Engineer: The target is Holliday junction resolvase from Alphaproteobacteria.

Target sequence: MTAIGFNISKGAIWSCVLDGTRTAPEFRDLGRQRFNPDQPRPELANYFKQVLGEIIDRVPSPRIAYRLTLNAKSADQVAYLCFPFGILNLVAHERGLAIDQFTTASFSKKALGFSGDRLDACDTIKGRPDNWDRDAKLAALSAWMVLDG

Starting minibinder: GETMADKASKFMDDVFAAMEEIYLENKDNPVIAKAFANLFVEGTPEYRLKMALHDYVDYLVELAKEGGEEEADKYLAELKVAVKAYLDAFVANN

Modelled complex:
Amino acid sequence: MTAIGFNISKGAIWSCVLDGTRTAPEFRDLGRQRFNPDQPRPELANYFKQVLGEIIDRVPSPRIAYRLTLNAKSADQVAYLCFPFGILNLVAHERGLAIDQFTTASFSKKALGFSGDRLDACDTIKGRPDNWDRDAKLAALSAWMVLDG
Amino acid sequence: GETMADKASKFMDDVFAAMEEIYLENKDNPVIAKAFANLFVEGTPEYRLKMALHDYVDYLVELAKEGGEEEADKYLAELKVAVKAYLDAFVANN
Repeated sequence: MTAIGFNISKGAIWSCVLDGTRTAPEFRDLGRQRFNPDQPRPELANYFKQVLGEIIDRVPSPRIAYRLTLNAKSADQVAYLCFPFGILNLVAHERGLAIDQFTTASFSKKALGFSGDRLDACDTIKGRPDNWDRDAKLAALSAWMVLDG
Repeated sequence: GETMADKASKFMDDVFAAMEEIYLENKDNPVIAKAFANLFVEGTPEYRLKMALHDYVDYLVELAKEGGEEEADKYLAELKVAVKAYLDAFVANN
């Protein structure tokens, strides 16, 4: 079974494709797409619809997940962080695909069965990149959460 | 390869994750629920503490860029201990 995890931060869309199961995840692909966060919202919404759709369409029948960060300075900043995920939900709906929302707290030892640090746990994923950063790992953790247990 | 900026970002995410876990386990406690909401309300003690934390980790990132990486690592480790102690006390007292 295949899952796509998204982590969308200021200026970048991180996507990670995992296969396998929650107990035995396998890395398939990692993507990073830059965007201008200061672009007018309607143009940015159109951009997200296109790019998120293209990422999803490359994978046959994926389950979709994303990580929403609560690490923000204000309620206005939280609203800005939520914006692209509204579009992601629409894109998933149009394709009849399941989609789940997580926060960093969701990536727990109970949920995923790892020991130690959640980011270090990503280094146990079979086939993972040797030098992937924190944002890539958060996308991977999102995908991991929706693999079959 | 891990920069102080990477370490600071991870630390802040871990702190927010810990605070969210406290909130999720204590949803029916109005003191805890209010404190969590106040993290996003300007002028509250919780907001001010959060902003001070952001400012301190920003300082550590700059210190590391200026050649003080060993000092910044030490200070971040001490901050982790202090924040954990604070959160543990907050739970115990509410």

Analyst: All structures and outcomes here come from computational predictions, and none is measured.

Engineer: What does Phe16→Asn do in the binder's first helix?

Analyst: It is predicted to weaken binding greatly. Phe16 rests against the target's Leu70 and Asn71, and with asparagine the binder cannot be placed reliably. A small polar amide probably covers that leucine poorly.

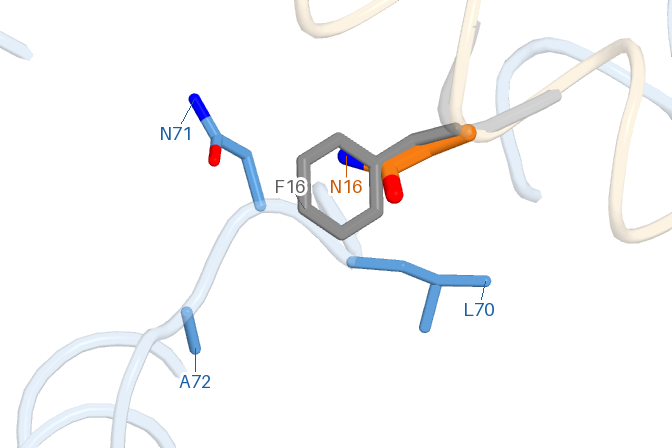
Phe16→Asn, with the old side chain in gray, the new one in orange, and target Leu70, Asn71 and Ala72 in blue. In every panel, a dashed line is a polar contact in that particular model; only those that persist from model to model count as bonds in the text.

Engineer: And Lys50→Leu, in the third helix?

Analyst: Predicted binding weakens. Lys50 hydrogen-bonds to the backbone of target Ala72 and Lys73. The mutant's position is uncertain, plausibly because leucine's side chain has no donor to offer that loop.

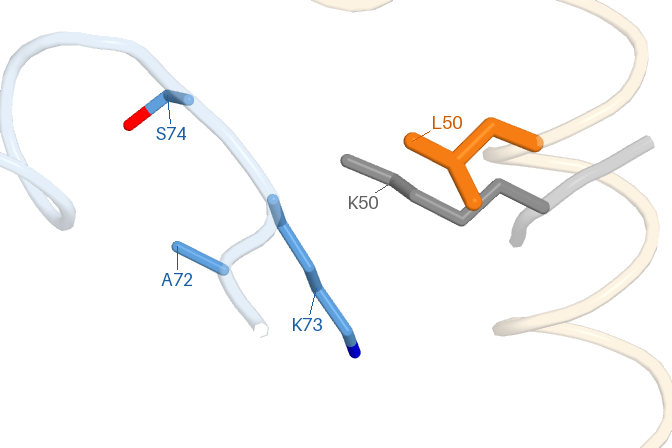
Lys50→Leu beside target Ala72, Lys73 and Ser74.

Engineer: How does Phe16→Met compare?

Analyst: Binding is predicted to stay about the same. Methionine lies against target Leu70 and Asn71 as phenylalanine does, so a sizeable hydrophobic side chain seems sufficient without a ring. Binder Ser9 also gains a hydrogen bond to target Arg134. The starting design remains the parent.

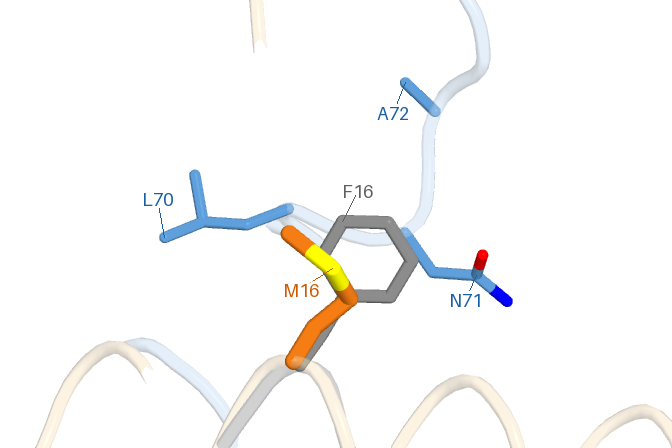
Phe16→Met with target Leu70, Asn71 and Ala72.

Engineer: What about Phe36→Tyr + His54→Tyr?

Analyst: The pair is predicted to strengthen binding and becomes the parent. In the third helix, His54 only leans on target Lys73, whereas Tyr54 contacts Ala72 too and hydrogen-bonds to Asn71 and the Ala72 backbone. Position 36, in the second helix, just grazes target Leu70 either way, and binder Phe40 gains contact with that leucine. The new bonds are a plausible cause, but this mutant cannot separate the two substitutions.

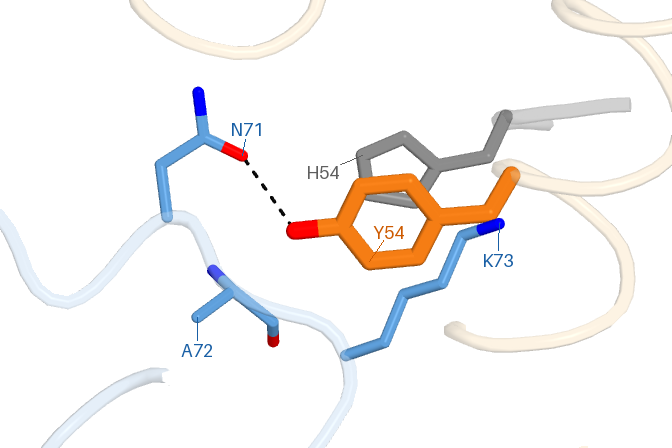
His54→Tyr with target Asn71, Ala72 and Lys73.

Engineer: How does Glu20→Tyr + Tyr36→Phe fare?

Analyst: Together they are expected to weaken binding, so neither stays. Both new rings touch target Leu70, but position 20, in the first helix, loses its hydrogen bond to target Thr103 and its contact with Ala105. Among other shifts, binder Asp14 loses a salt bridge to target Arg118. Lost polar contacts may outweigh the added packing, though neither substitution can be blamed alone.

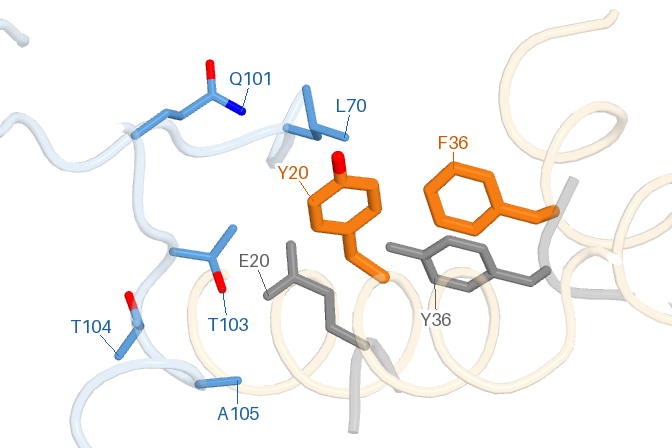
Glu20→Tyr + Tyr36→Phe near target Leu70, Thr103 and Ala105.

Engineer: What happens with Phe40→Met?

Analyst: Little changes in predicted binding, and the parent keeps Phe40. This loop residue covers target Leu70, Ser74 and Val78. Methionine holds the latter two and trades Leu70 for Ala72, apparently a comparable hydrophobic fit.

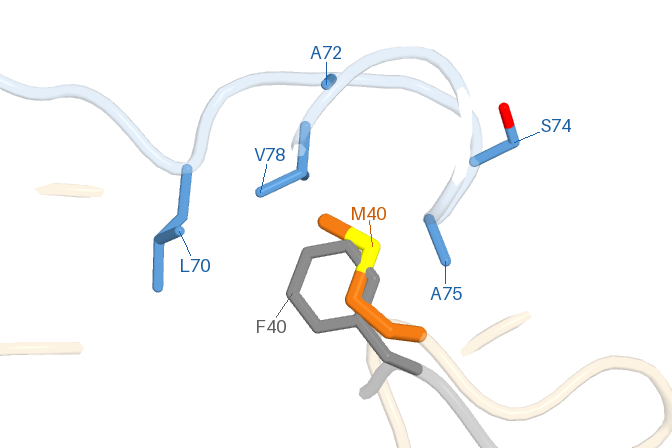
Phe40→Met among target Leu70, Ala72, Ser74 and Val78.

Engineer: And Phe16→Asp?

Analyst: Modelled binding weakens sharply, and no dependable bound arrangement emerges. Putting a charge against target Leu70 is probably costly. With asparagine also disfavored and methionine tolerated, position 16 appears to need nonpolar bulk.

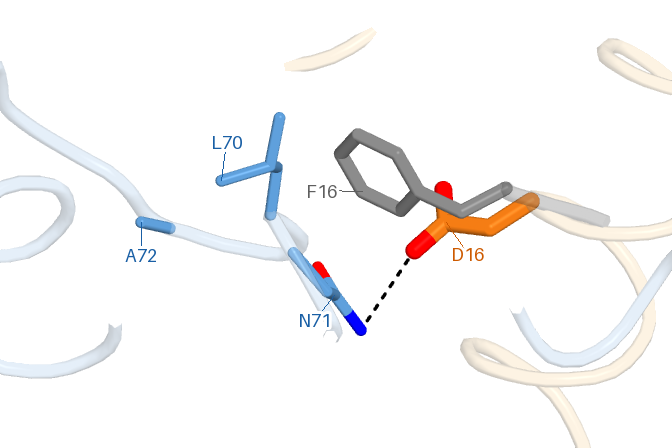
Phe16→Asp facing target Leu70, Asn71 and Ala72.

Engineer: What does Glu20→Asp do?

Analyst: It is predicted to weaken binding. Glu20 hydrogen-bonds to target Thr103 and sits against both Thr103 and Ala105, while aspartate hardly reaches either. The charge is the same, so the missing methylene likely matters for reach.

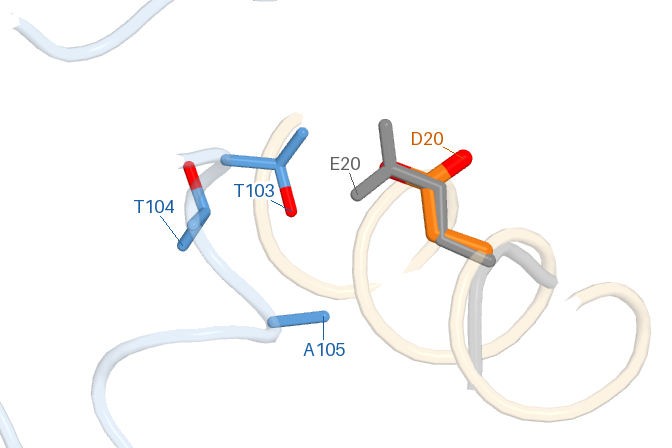
Glu20→Asp beside target Thr103, Thr104 and Ala105.

Engineer: How about Tyr54→Thr?

Analyst: A large weakening of binding is predicted, with the binder's placement left unclear. Threonine keeps a hydroxyl but is presumably too short to replace tyrosine's bonds to target Asn71 and Ala72, or its ring against Lys73.

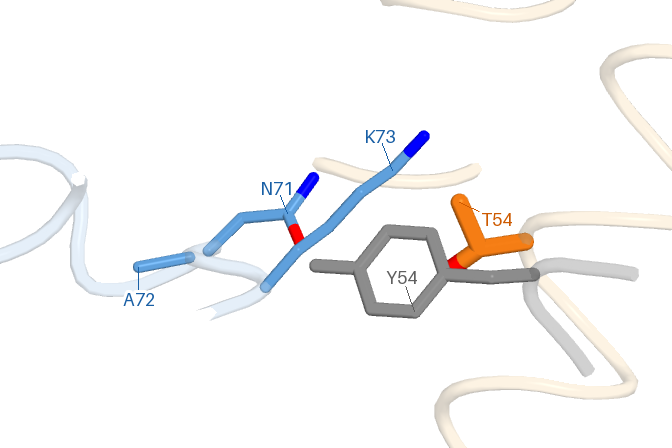
Tyr54→Thr with target Asn71, Ala72 and Lys73.

Engineer: What follows from Asp14→Gly?

Analyst: Binding is expected to weaken greatly. Asp14 forms a salt bridge with target Arg118, and the mutant has no trustworthy docked structure. Glycine removes the charge and may also loosen the first helix, so either effect could be responsible.

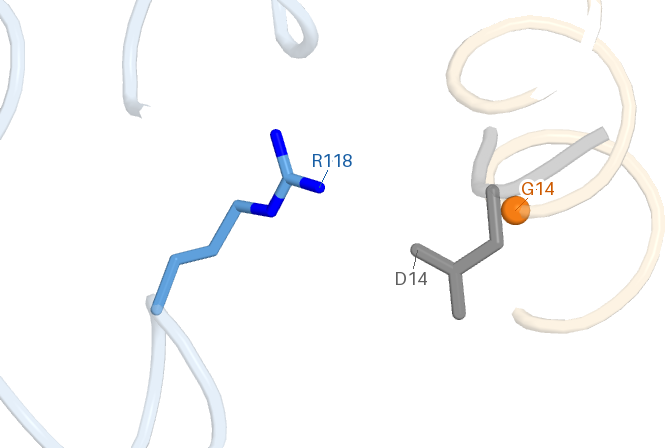
Asp14→Gly opposite target Arg118.

Engineer: And the binder's Lys10→Tyr?

Analyst: Predicted binding holds roughly level, so the parent stands. This first-helix lysine pairs with target Asp117 and touches Leu119 and Arg134; tyrosine retains only the Arg134 contact. Binder Asp14 meanwhile switches its salt bridge from target Arg118 to Arg134. The bridge to Asp117 therefore looks dispensable.

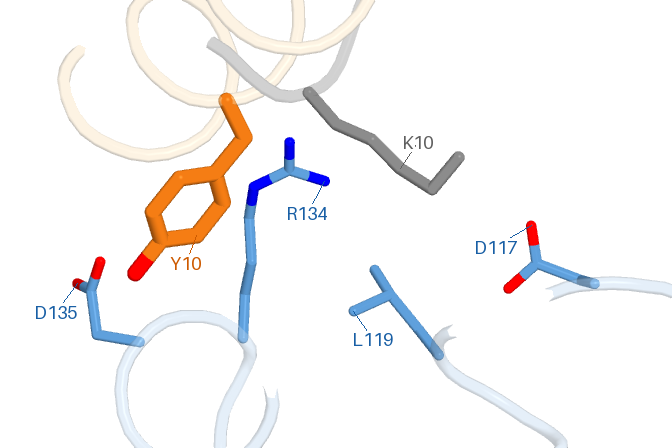
Binder Lys10→Tyr with target Asp117, Leu119, Arg134 and Asp135.

Engineer: What about Tyr54→Leu?

Analyst: This substitution weakens computed binding. Leucine still meets target Lys73 but loses the Ala72 packing and the hydrogen bonds to Asn71 and Ala72. The drop is smaller than with threonine, suggesting that bulk does part of the job and a long-reaching hydroxyl adds to it.

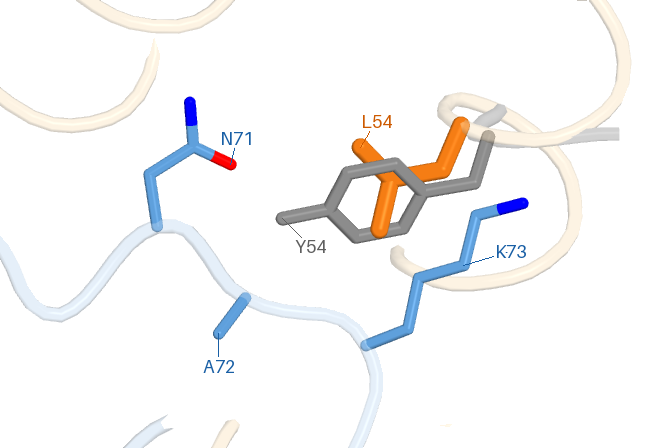
Tyr54→Leu beside target Asn71, Ala72 and Lys73.

Engineer: How does Tyr47→Asp turn out?

Analyst: It is predicted to weaken binding severely. Either residue at this third-helix position only brushes target Lys73, so local contacts don't explain it. The binder shifts, however, and its Lys10 and Asp14 lose their salt bridges to target Asp117 and Arg118. Tyr47 may support the binder's shape or orientation.

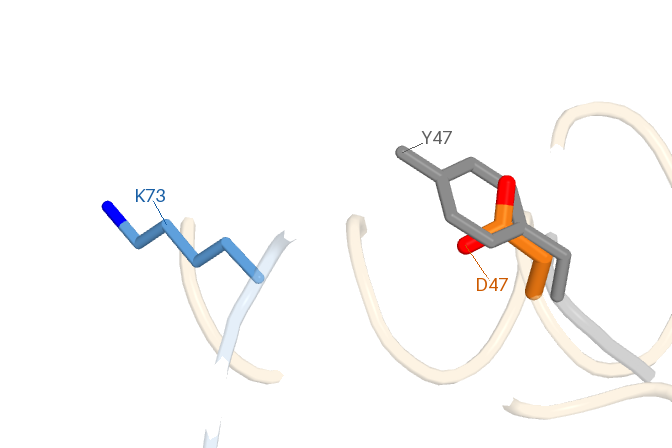
Tyr47→Asp near target Lys73.

Engineer: What does Ser9→Asp do?

Analyst: Predicted binding strengthens, making this mutant the parent. Position 9, in the first helix, exchanges a hydrogen bond to target Arg134 for a salt bridge with the target's Lys10. A carboxylate probably suits this basic patch better than a neutral hydroxyl.

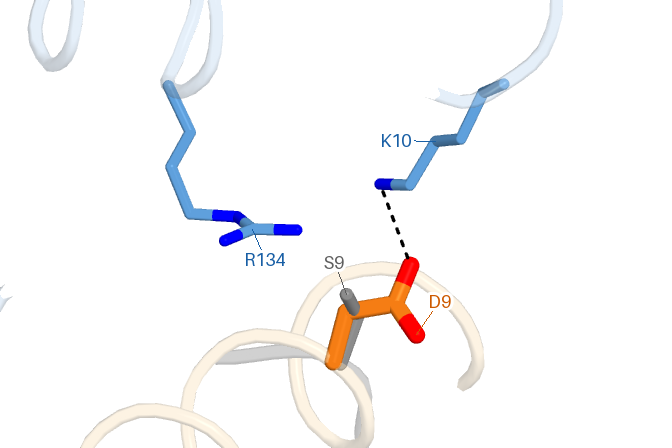
Binder Ser9→Asp with target Lys10 and Arg134.

Engineer: And Lys10→Asp on the binder?

Analyst: The charge reversal is predicted to strengthen binding and is carried forward. It gives up target Asp117 and Leu119 for salt bridges with target Lys10 and Arg134, while binder Asp9 gains hydrogen bonds to target Asn71. These gains apparently outweigh the nearby negative charge of target Asp135 and some lost loop contacts, including those of binder Phe40 with target Ser74 and Val78.

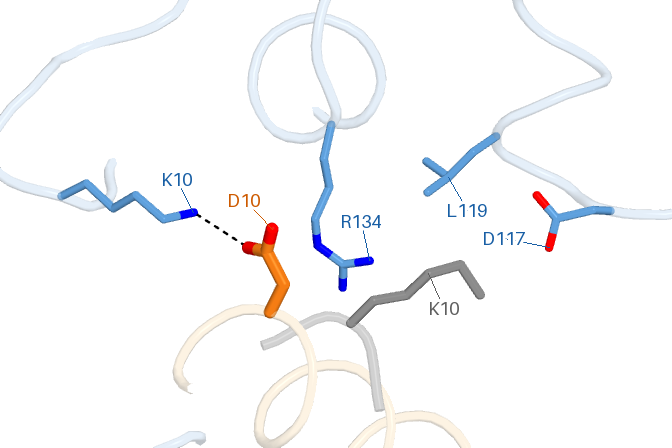
Binder Lys10→Asp among target Lys10, Asp117, Leu119 and Arg134.

Engineer: How about Glu46→Phe?

Analyst: It is expected to strengthen binding, and it joins the parent. Neither residue at this third-helix position touches the target consistently, so direct contacts give no explanation. Binder Phe40 gains contact with target Ala72, Lys73 and Ser74, while binder Tyr47 loses a hydrogen bond to the Lys73 backbone. The effect may be indirect, through how the binder's loop sits.

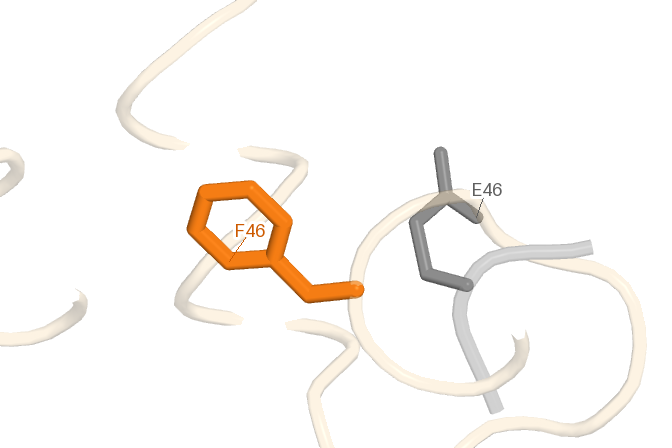
Glu46→Phe, with no target residue near enough to be drawn.

Engineer: What happens with Phe40→Asp + Tyr54→Arg?

Analyst: Modelled binding weakens greatly, and the parent stays. Asp40 keeps none of phenylalanine's steady contacts with target Leu70, Ala72, Lys73, Ser74 and Val78. Arg54 still hydrogen-bonds to target Asn71 but loses Ala72 and brings a positive charge close to Lys73. Binder Asp9 also loses its bridge to target Lys10. Lost packing and repulsion could both contribute, in unknown shares.

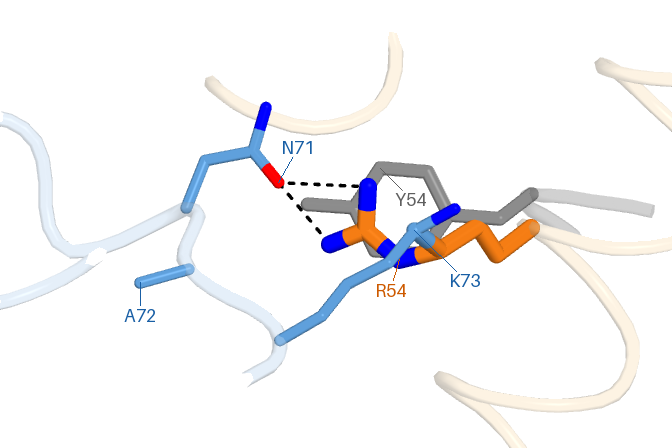
Tyr54→Arg with target Asn71, Ala72 and Lys73.

Engineer: Which design is best overall?

Analyst: The one carrying Ser9→Asp + Lys10→Asp + Phe36→Tyr + Glu46→Phe + His54→Tyr. It is predicted to bind far more strongly than the start, with a confidently modelled interface.

Final sequence: GETMADKADDFMDDVFAAMEEIYLENKDNPVIAKAYANLFVEGTPFYRLKMALYDYVDYLVELAKEGGEEEADKYLAELKVAVKAYLDAFVANN

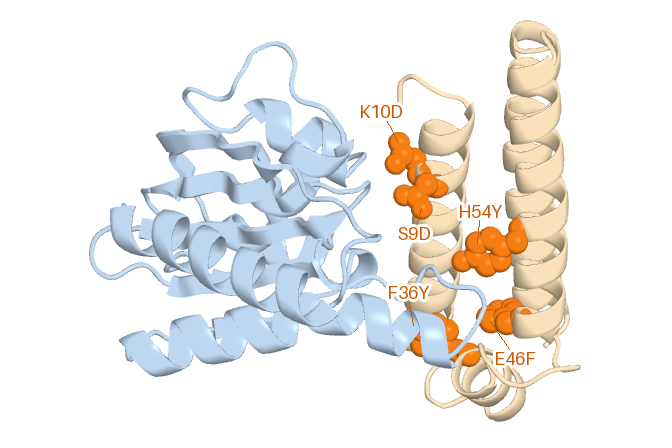
The whole final complex, with the target pale blue, the binder pale orange, and side chains that differ from the start as orange spheres.

Engineer: So what does this target want from a binder?

Analyst: The predictions favor an acidic face on the first helix, with aspartates at 9, 10, 13 and 14 meeting the patch formed by target Lys10, Arg67 and Arg134. Further along, they favor glutamate at 20, long enough to reach target Thr103. Positions 16 and 40 suit large hydrophobic side chains, phenylalanine or methionine, against the target's Leu70 to Val78 stretch. The loop in that stretch also offers hydrogen bonds, which binder Lys50 and Tyr54 take up. At the margins, Phe46 and Tyr47 are preferred despite little direct contact.

The predictions disfavor small polar or acidic residues at 16, glycine at 14, a shorter acid at 20, aspartate at 47, leucine at 50, threonine or leucine at 54, and Asp40 combined with Arg54.